The target was the LexA repressor DNA-binding domain-containing protein from Lachnospiraceae.

Target sequence: MTERDYETYKFIIDYIKENGHSPSYKEIANGIGVRAVSTVAERVHKLENMGKIKTKMDIPRTISVVGYKYMKVRE

Starting minibinder: GPSRLAPFRSEEADDFLVDQYRDAERGGIMLVPKNMSEKEAREFFDLVIEAARKHGLPPDDKAAEKWVKIYMNQ

The predicted pose of the binder on its target:
Amino acid sequence: MTERDYETYKFIIDYIKENGHSPSYKEIANGIGVRAVSTVAERVHKLENMGKIKTKMDIPRTISVVGYKYMKVRE
Amino acid sequence: GPSRLAPFRSEEADDFLVDQYRDAERGGIMLVPKNMSEKEAREFFDLVIEAARKHGLPPDDKAAEKWVKIYMNQ
Repeated sequence: MTERDYETYKFIIDYIKENGHSPSYKEIANGIGVRAVSTVAERVHKLENMGKIKTKMDIPRTISVVGYKYMKVRE
Repeated sequence: GPSRLAPFRSEEADDFLVDQYRDAERGGIMLVPKNMSEKEAREFFDLVIEAARKHGLPPDDKAAEKWVKIYMNQ
């Protein structure tokens, strides 16, 4: 996993923790400082090929982190 | 067989584990492996506490027991 792949992976994790839903590709672009959504799509596909995330093609906000769930520990 | 938690014992996992500790403290949400047994859940949360201690954060030894109870009641 490259430094940029990890940066994208961590942004996705942190976004879901803060917001309770997955980010759009545009939100990822803004969060990691890239201009083109195609760059985000490339990195998301790379993370999916590595087995780190899953996404449903053509459906916004469908990125999930493979093998994990979010657990509320404070209420 | 080999523990599914083995990847979390490597030094490469430390940043992830420390992040879970910090996020539990700040945002109250952890990212945790799915489908853990009670034994595995205790091991995972002990690793979170160990990573936090290694990185100079104040460990809360009772936190792991609490997190196991929360995890198993979901």

All structures and outcomes came from comparing computed predictions, and none was measured.

## Mutant 1

Per the model, binding after D15M and D23L moved downward, so the starting binder remained the working design. Both positions lay in helix 2. Leu23 still touched target Lys17 but lost Asp23's salt bridge to it, which may have outweighed removing a negative charge near target Asp14. Position 15 only grazed target Tyr6 either way.

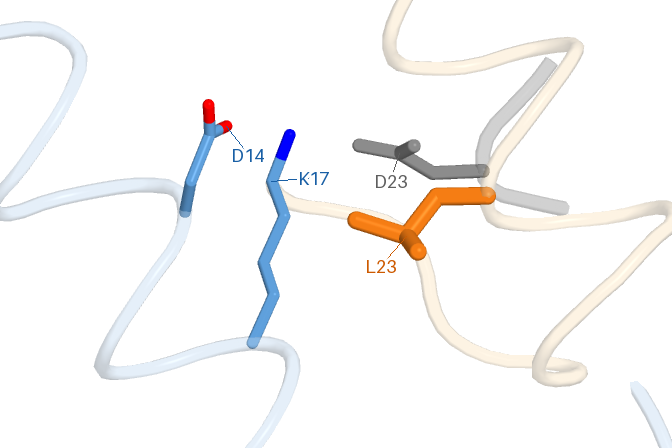
D23L beside target Asp14 and Lys17, with the old side chain gray, the new one orange and target residues blue. Dashes in these pictures mark polar contacts in a single prediction; the text goes by what most predictions agree on, which may be fewer bonds.

## Mutant 2

Honestly, the D23S, L31P and I70E mutant looked like a large step backward in the prediction. It could not be placed reliably. Leu31, in the binder's strand, had nestled against target Ile13, Tyr68 and Tyr70, and proline suits strands poorly. The other substitutions removed Asp23's charge and Ile70's hydrophobic side chain, so no single cause stood out.

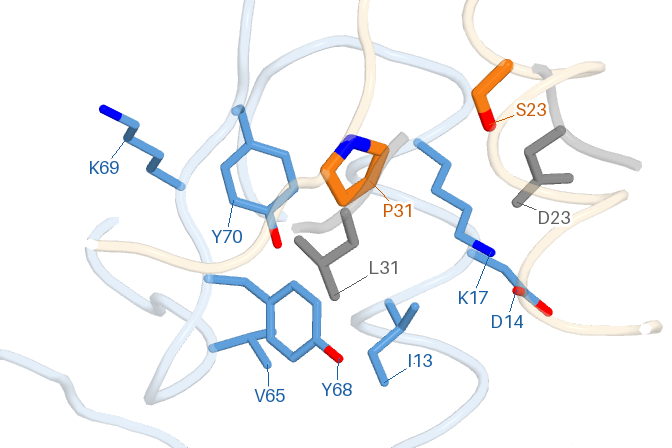
L31P and D23S near target Ile13, Lys17, Tyr68 and Tyr70.

## Mutant 3

With R26Q and W67R, predicted binding came out far weaker than for the working design, and the pose was uncertain. Binder Arg26 had bonded to target Arg74 through its backbone, which glutamine could also offer. The likelier problem was putting a charge where Trp67, in helix 4, had covered target Val73.

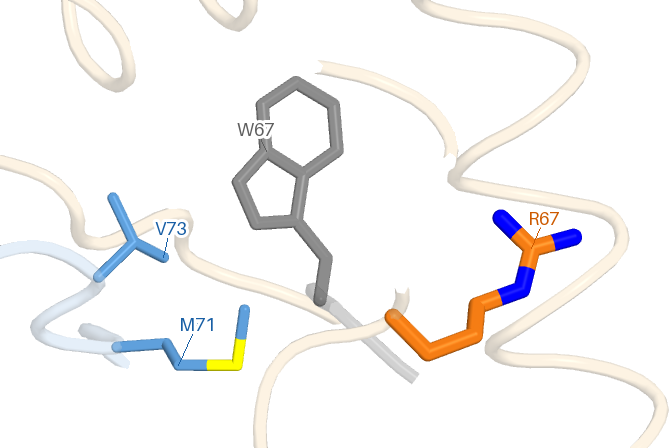
W67R, laid onto the earlier pose, beside target Met71 and Val73.

## Mutant 4

Modelled binding fell sharply after D19Y, A24F and V32E, and no dependable complex emerged. Tyrosine could not reproduce binder Asp19's salt bridge to target Lys10, and Phe24 added bulk near target Val73. Glu32 brought a charge where valine had rested against target Lys69 and Met71. Any of these could have hurt.

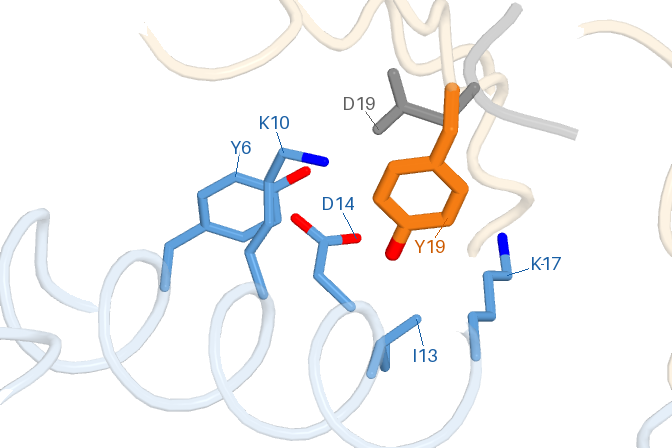
D19Y, laid onto the earlier pose, near target Lys10, Asp14 and Lys17.

## Mutant 5

The F8P, F16N and F45N mutant looked like a major predicted setback. Binder Phe8 and Phe16 had contacted target Tyr68, and Phe45 had met target Met71. Removing aromatic rings from three helices plausibly damaged both the interface and the binder's core, though the new pose was too doubtful to interpret.

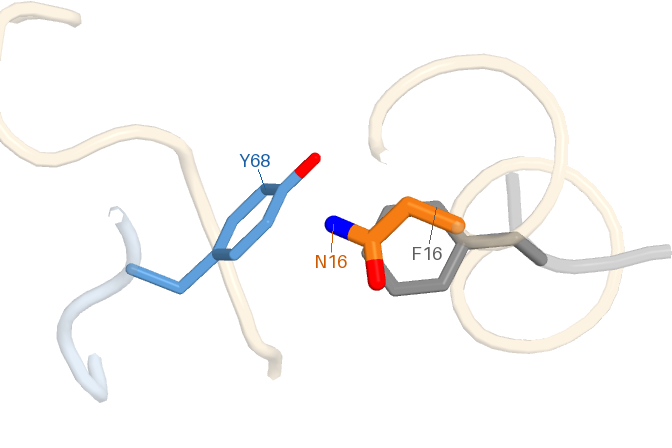
F16N beside target Tyr68.

## Mutant 6

With A24F, M30F and V32W, computed binding came out much weaker, with no trustworthy placement. Binder Met30 and Val32 had paired backbone to backbone with target Met71 and Lys69, respectively. Larger rings in and near this strand may have crowded the pairing.

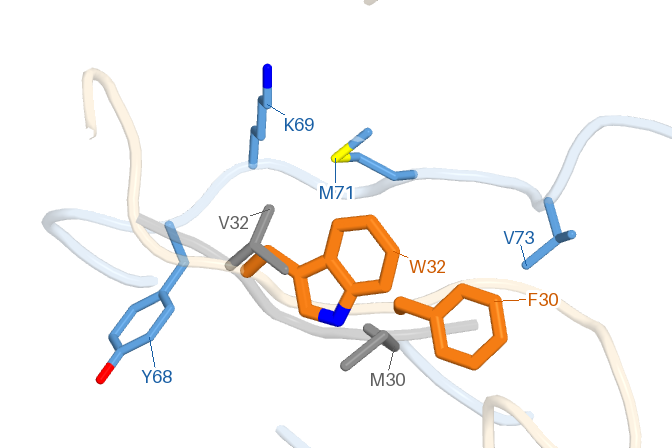
V32W and M30F along target Tyr68, Lys69, Met71 and Val73.

## Mutant 7

Per the model, binding after V32D, P33M and Y71W moved steeply downward, leaving the pose unresolved. Binder Val32 and Tyr71 had both leaned on target Lys69 and Met71, and Pro33 on target Tyr68. Aspartate, charged and a poor strand former, was a plausible culprit but was not tested alone.

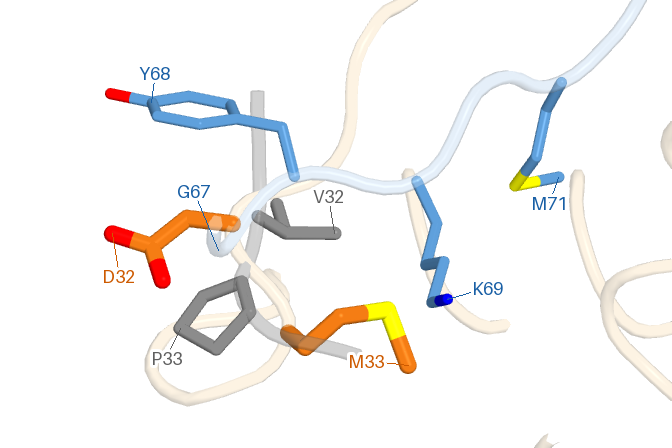
V32D and P33M near target Tyr68, Lys69 and Met71.

## Mutant 8

The D19E, K34D and W67L mutant looked like a predicted improvement and became the working design. Binder Glu19 kept the salt bridge to target Lys10, despite lying near target Asp14. In the loop, Asp34 kept the backbone bond to target Gly67 but lost contact with target Lys69; removing a positive charge there may have helped. The smaller Leu67 still reached target Val73, and binder Met30 gained side-chain contact with target Met71. No substitution could be credited separately.

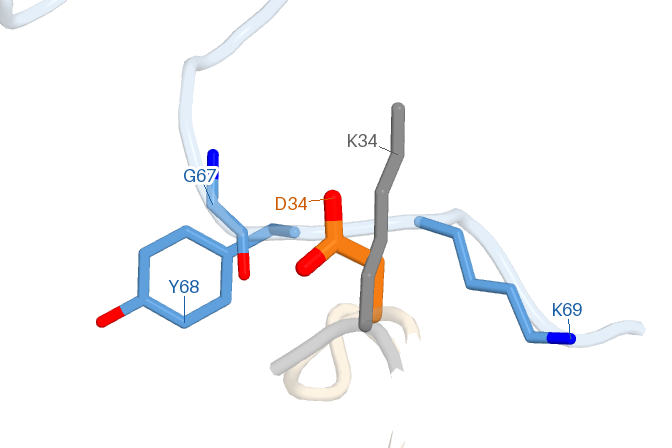
K34D beside target Gly67, Tyr68 and Lys69.

## Mutant 9

With G27Y, L31W and D34L, predicted binding came out far weaker than for the new working design, and placement was unreliable. Tryptophan may have been too large for binder Leu31's niche among target Ile13, Tyr68 and Tyr70. Replacing Gly27 could also have strained the loop before the binder's strand.

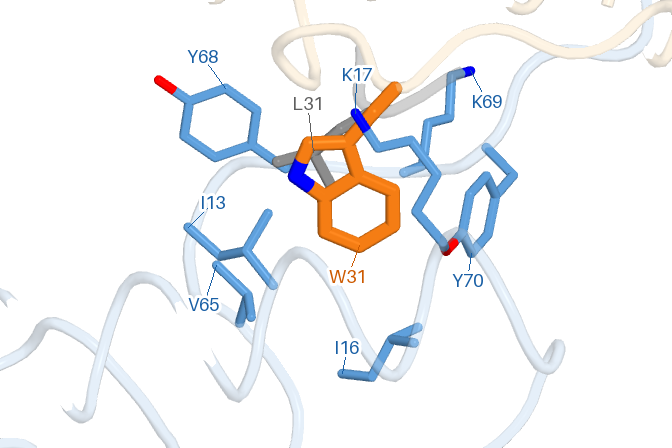
L31W among target Ile13, Tyr68 and Tyr70.

## Mutant 10

After F8L, A24T and F45S, modelled binding dropped substantially. Binder Leu8 and Ser45 lost the contacts their phenylalanines had made with target Tyr68 and Met71, while Thr24 only skimmed target Val73. The binder's salt bridge to target Lys10 and hydrogen bond to target Lys17 also disappeared, suggesting a wider loosening.

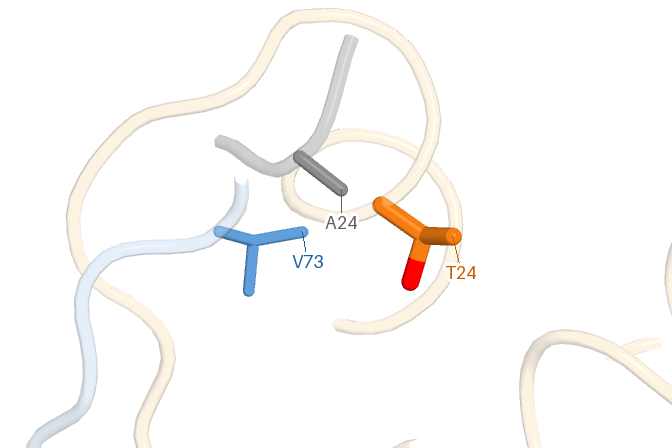
A24T beside target Val73.

## Mutant 11

Honestly, the G27Y, I29N and V32L mutant looked like a long step backward in the model. Yet binder Tyr27 gained a hydrogen bond to target Glu18, Asn29 bonded to target Tyr70 and the Lys17 backbone, and Leu32 kept its strand pairing. The new bonds apparently did not repay the losses, which included Ile29's hydrophobic bulk and Glu19's salt bridge to target Lys10.

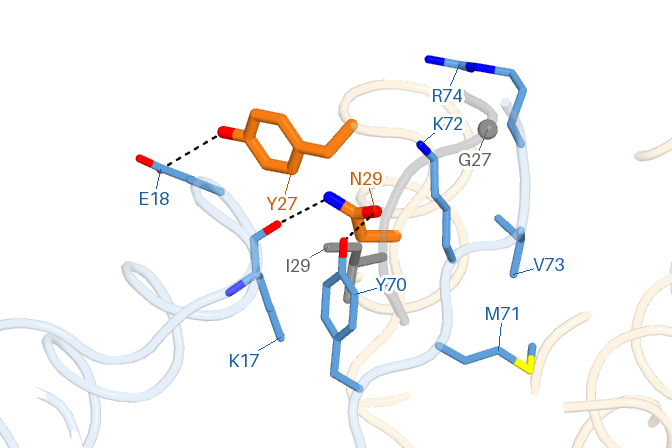
I29N and G27Y near target Lys17, Glu18, Tyr70 and Lys72.

## Mutant 12

With F16W and I29Q, computed binding came out far weaker, without a credible pose. Binder Ile29 had lain against target Tyr70 and Lys72, and a polar replacement again may have suited that surface poorly. The larger ring at position 16, near target Tyr68, could also have contributed.

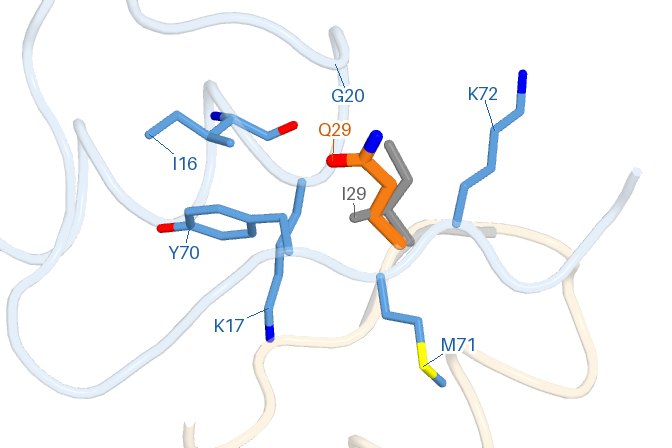
I29Q near target Lys17, Tyr70 and Lys72.

## Mutant 13

Per the model, binding after P7K and M36L moved upward, and both substitutions joined the working design. Binder Lys7 brushed target Tyr68, Ile29 regained contact with target Lys17, and loop position 36 stayed off the interface. Removing proline may have steadied helix 1, but these small contact changes did not clearly explain the gain.

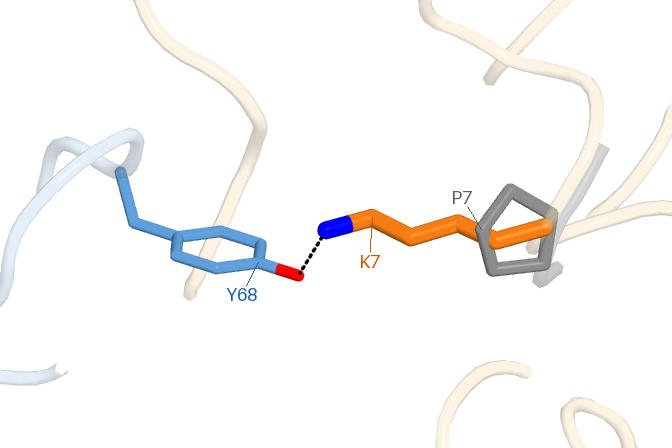
P7K beside target Tyr68.

## Mutant 14

The Q20A, D34A and E38K mutant looked like an improvement in the prediction and was carried forward. Binder Ala20 gave up glutamine's hydrogen bond to target Lys17, but that lysine gained a salt bridge from binder Glu19 and packing from Asp23, perhaps because alanine made room. Ala34 preserved the backbone bond to target Gly67, suggesting that an acid was unnecessary there. Position 38, in helix 3, made no lasting target contact.

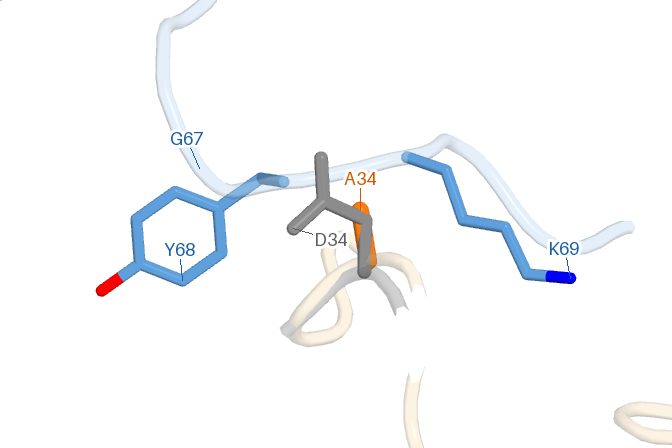
D34A beside target Gly67, Tyr68 and Lys69.

## Mutant 15

With K7R and F45L, predicted binding came out much weaker than for the working design. Binder Arg7 lost the hydrogen bond that Lys7 had by then formed with target Tyr68, and Leu45 no longer reached target Met71. Binder Pro33 and Leu67 also lost their packing. Phe45 may have supported this hydrophobic patch, although its effect was not isolated.

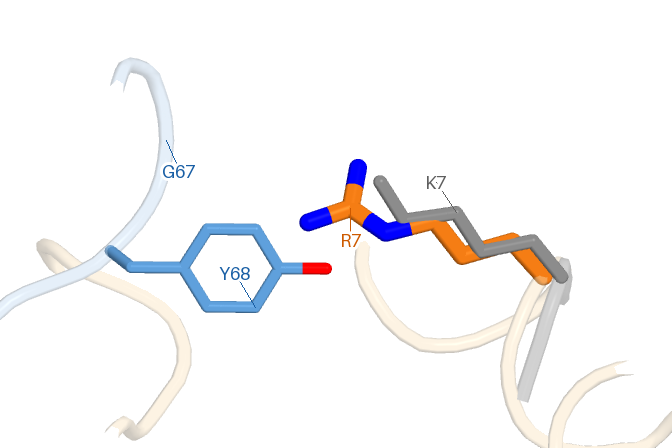
K7R beside target Gly67 and Tyr68.

## Mutant 16

Modelled binding after A24F, I29Q and I70V moved far downward. Binder Phe24 settled against target Val73, Val70 still touched target Met71, and Gln29 bonded to the backbone of target Ile16. However, Glu19 lost its salt bridge to target Lys10, and Leu67 left target Met71. As in mutant 11, a polar residue at position 29 may have cost more than its hydrogen bonding returned.

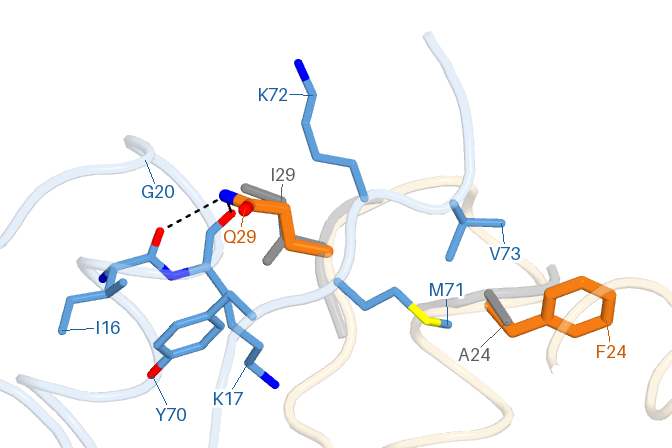
I29Q and A24F near target Ile16, Tyr70, Lys72 and Val73.

## Final design and target preferences

The best design came from mutant 14 and carried P7K, D19E, Q20A, K34A, M36L, E38K and W67L. Its predicted binding was far better than the start's, with a confidently modelled interface.

Final sequence: GPSRLAKFRSEEADDFLVEAYRDAERGGIMLVPANLSKKEAREFFDLVIEAARKHGLPPDDKAAEKLVKIYMNQ

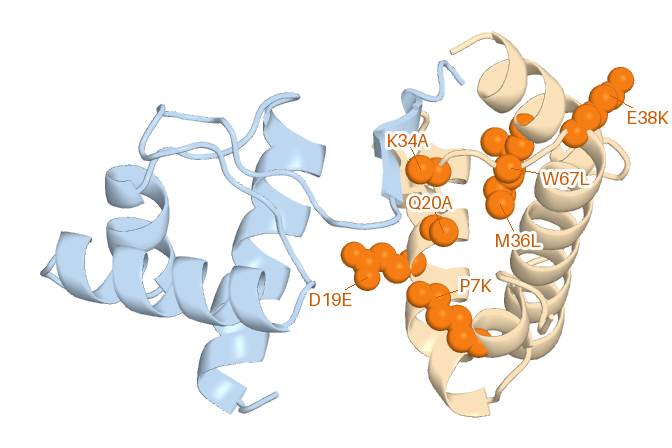
The final complex, with the target pale blue, the binder pale orange and side chains that differ from the start as orange spheres.

The predictions favored a binder whose residues 28 to 34 paired with the target backbone from Gly67 to Val73, presenting moderately sized hydrophobic side chains at Ile29, Met30, Leu31 and Val32. Around that strand, binder Phe8, Phe16 and Pro33 met target Tyr68, while binder Phe45, Leu67, Ile70 and Tyr71 covered target Met71. Acids at binder positions 19 and 23 complemented target Lys10 and Lys17. Alanine sufficed at positions 20 and 34, and lysine at 7 offered a hydrogen bond to target Tyr68.

The predictions disfavored mutants that put proline, polar residues or large rings into positions 29 to 32, replaced the interface phenylalanines, or charged positions 67 or 70. Because every mutant combined substitutions, these single-position preferences remained inferences.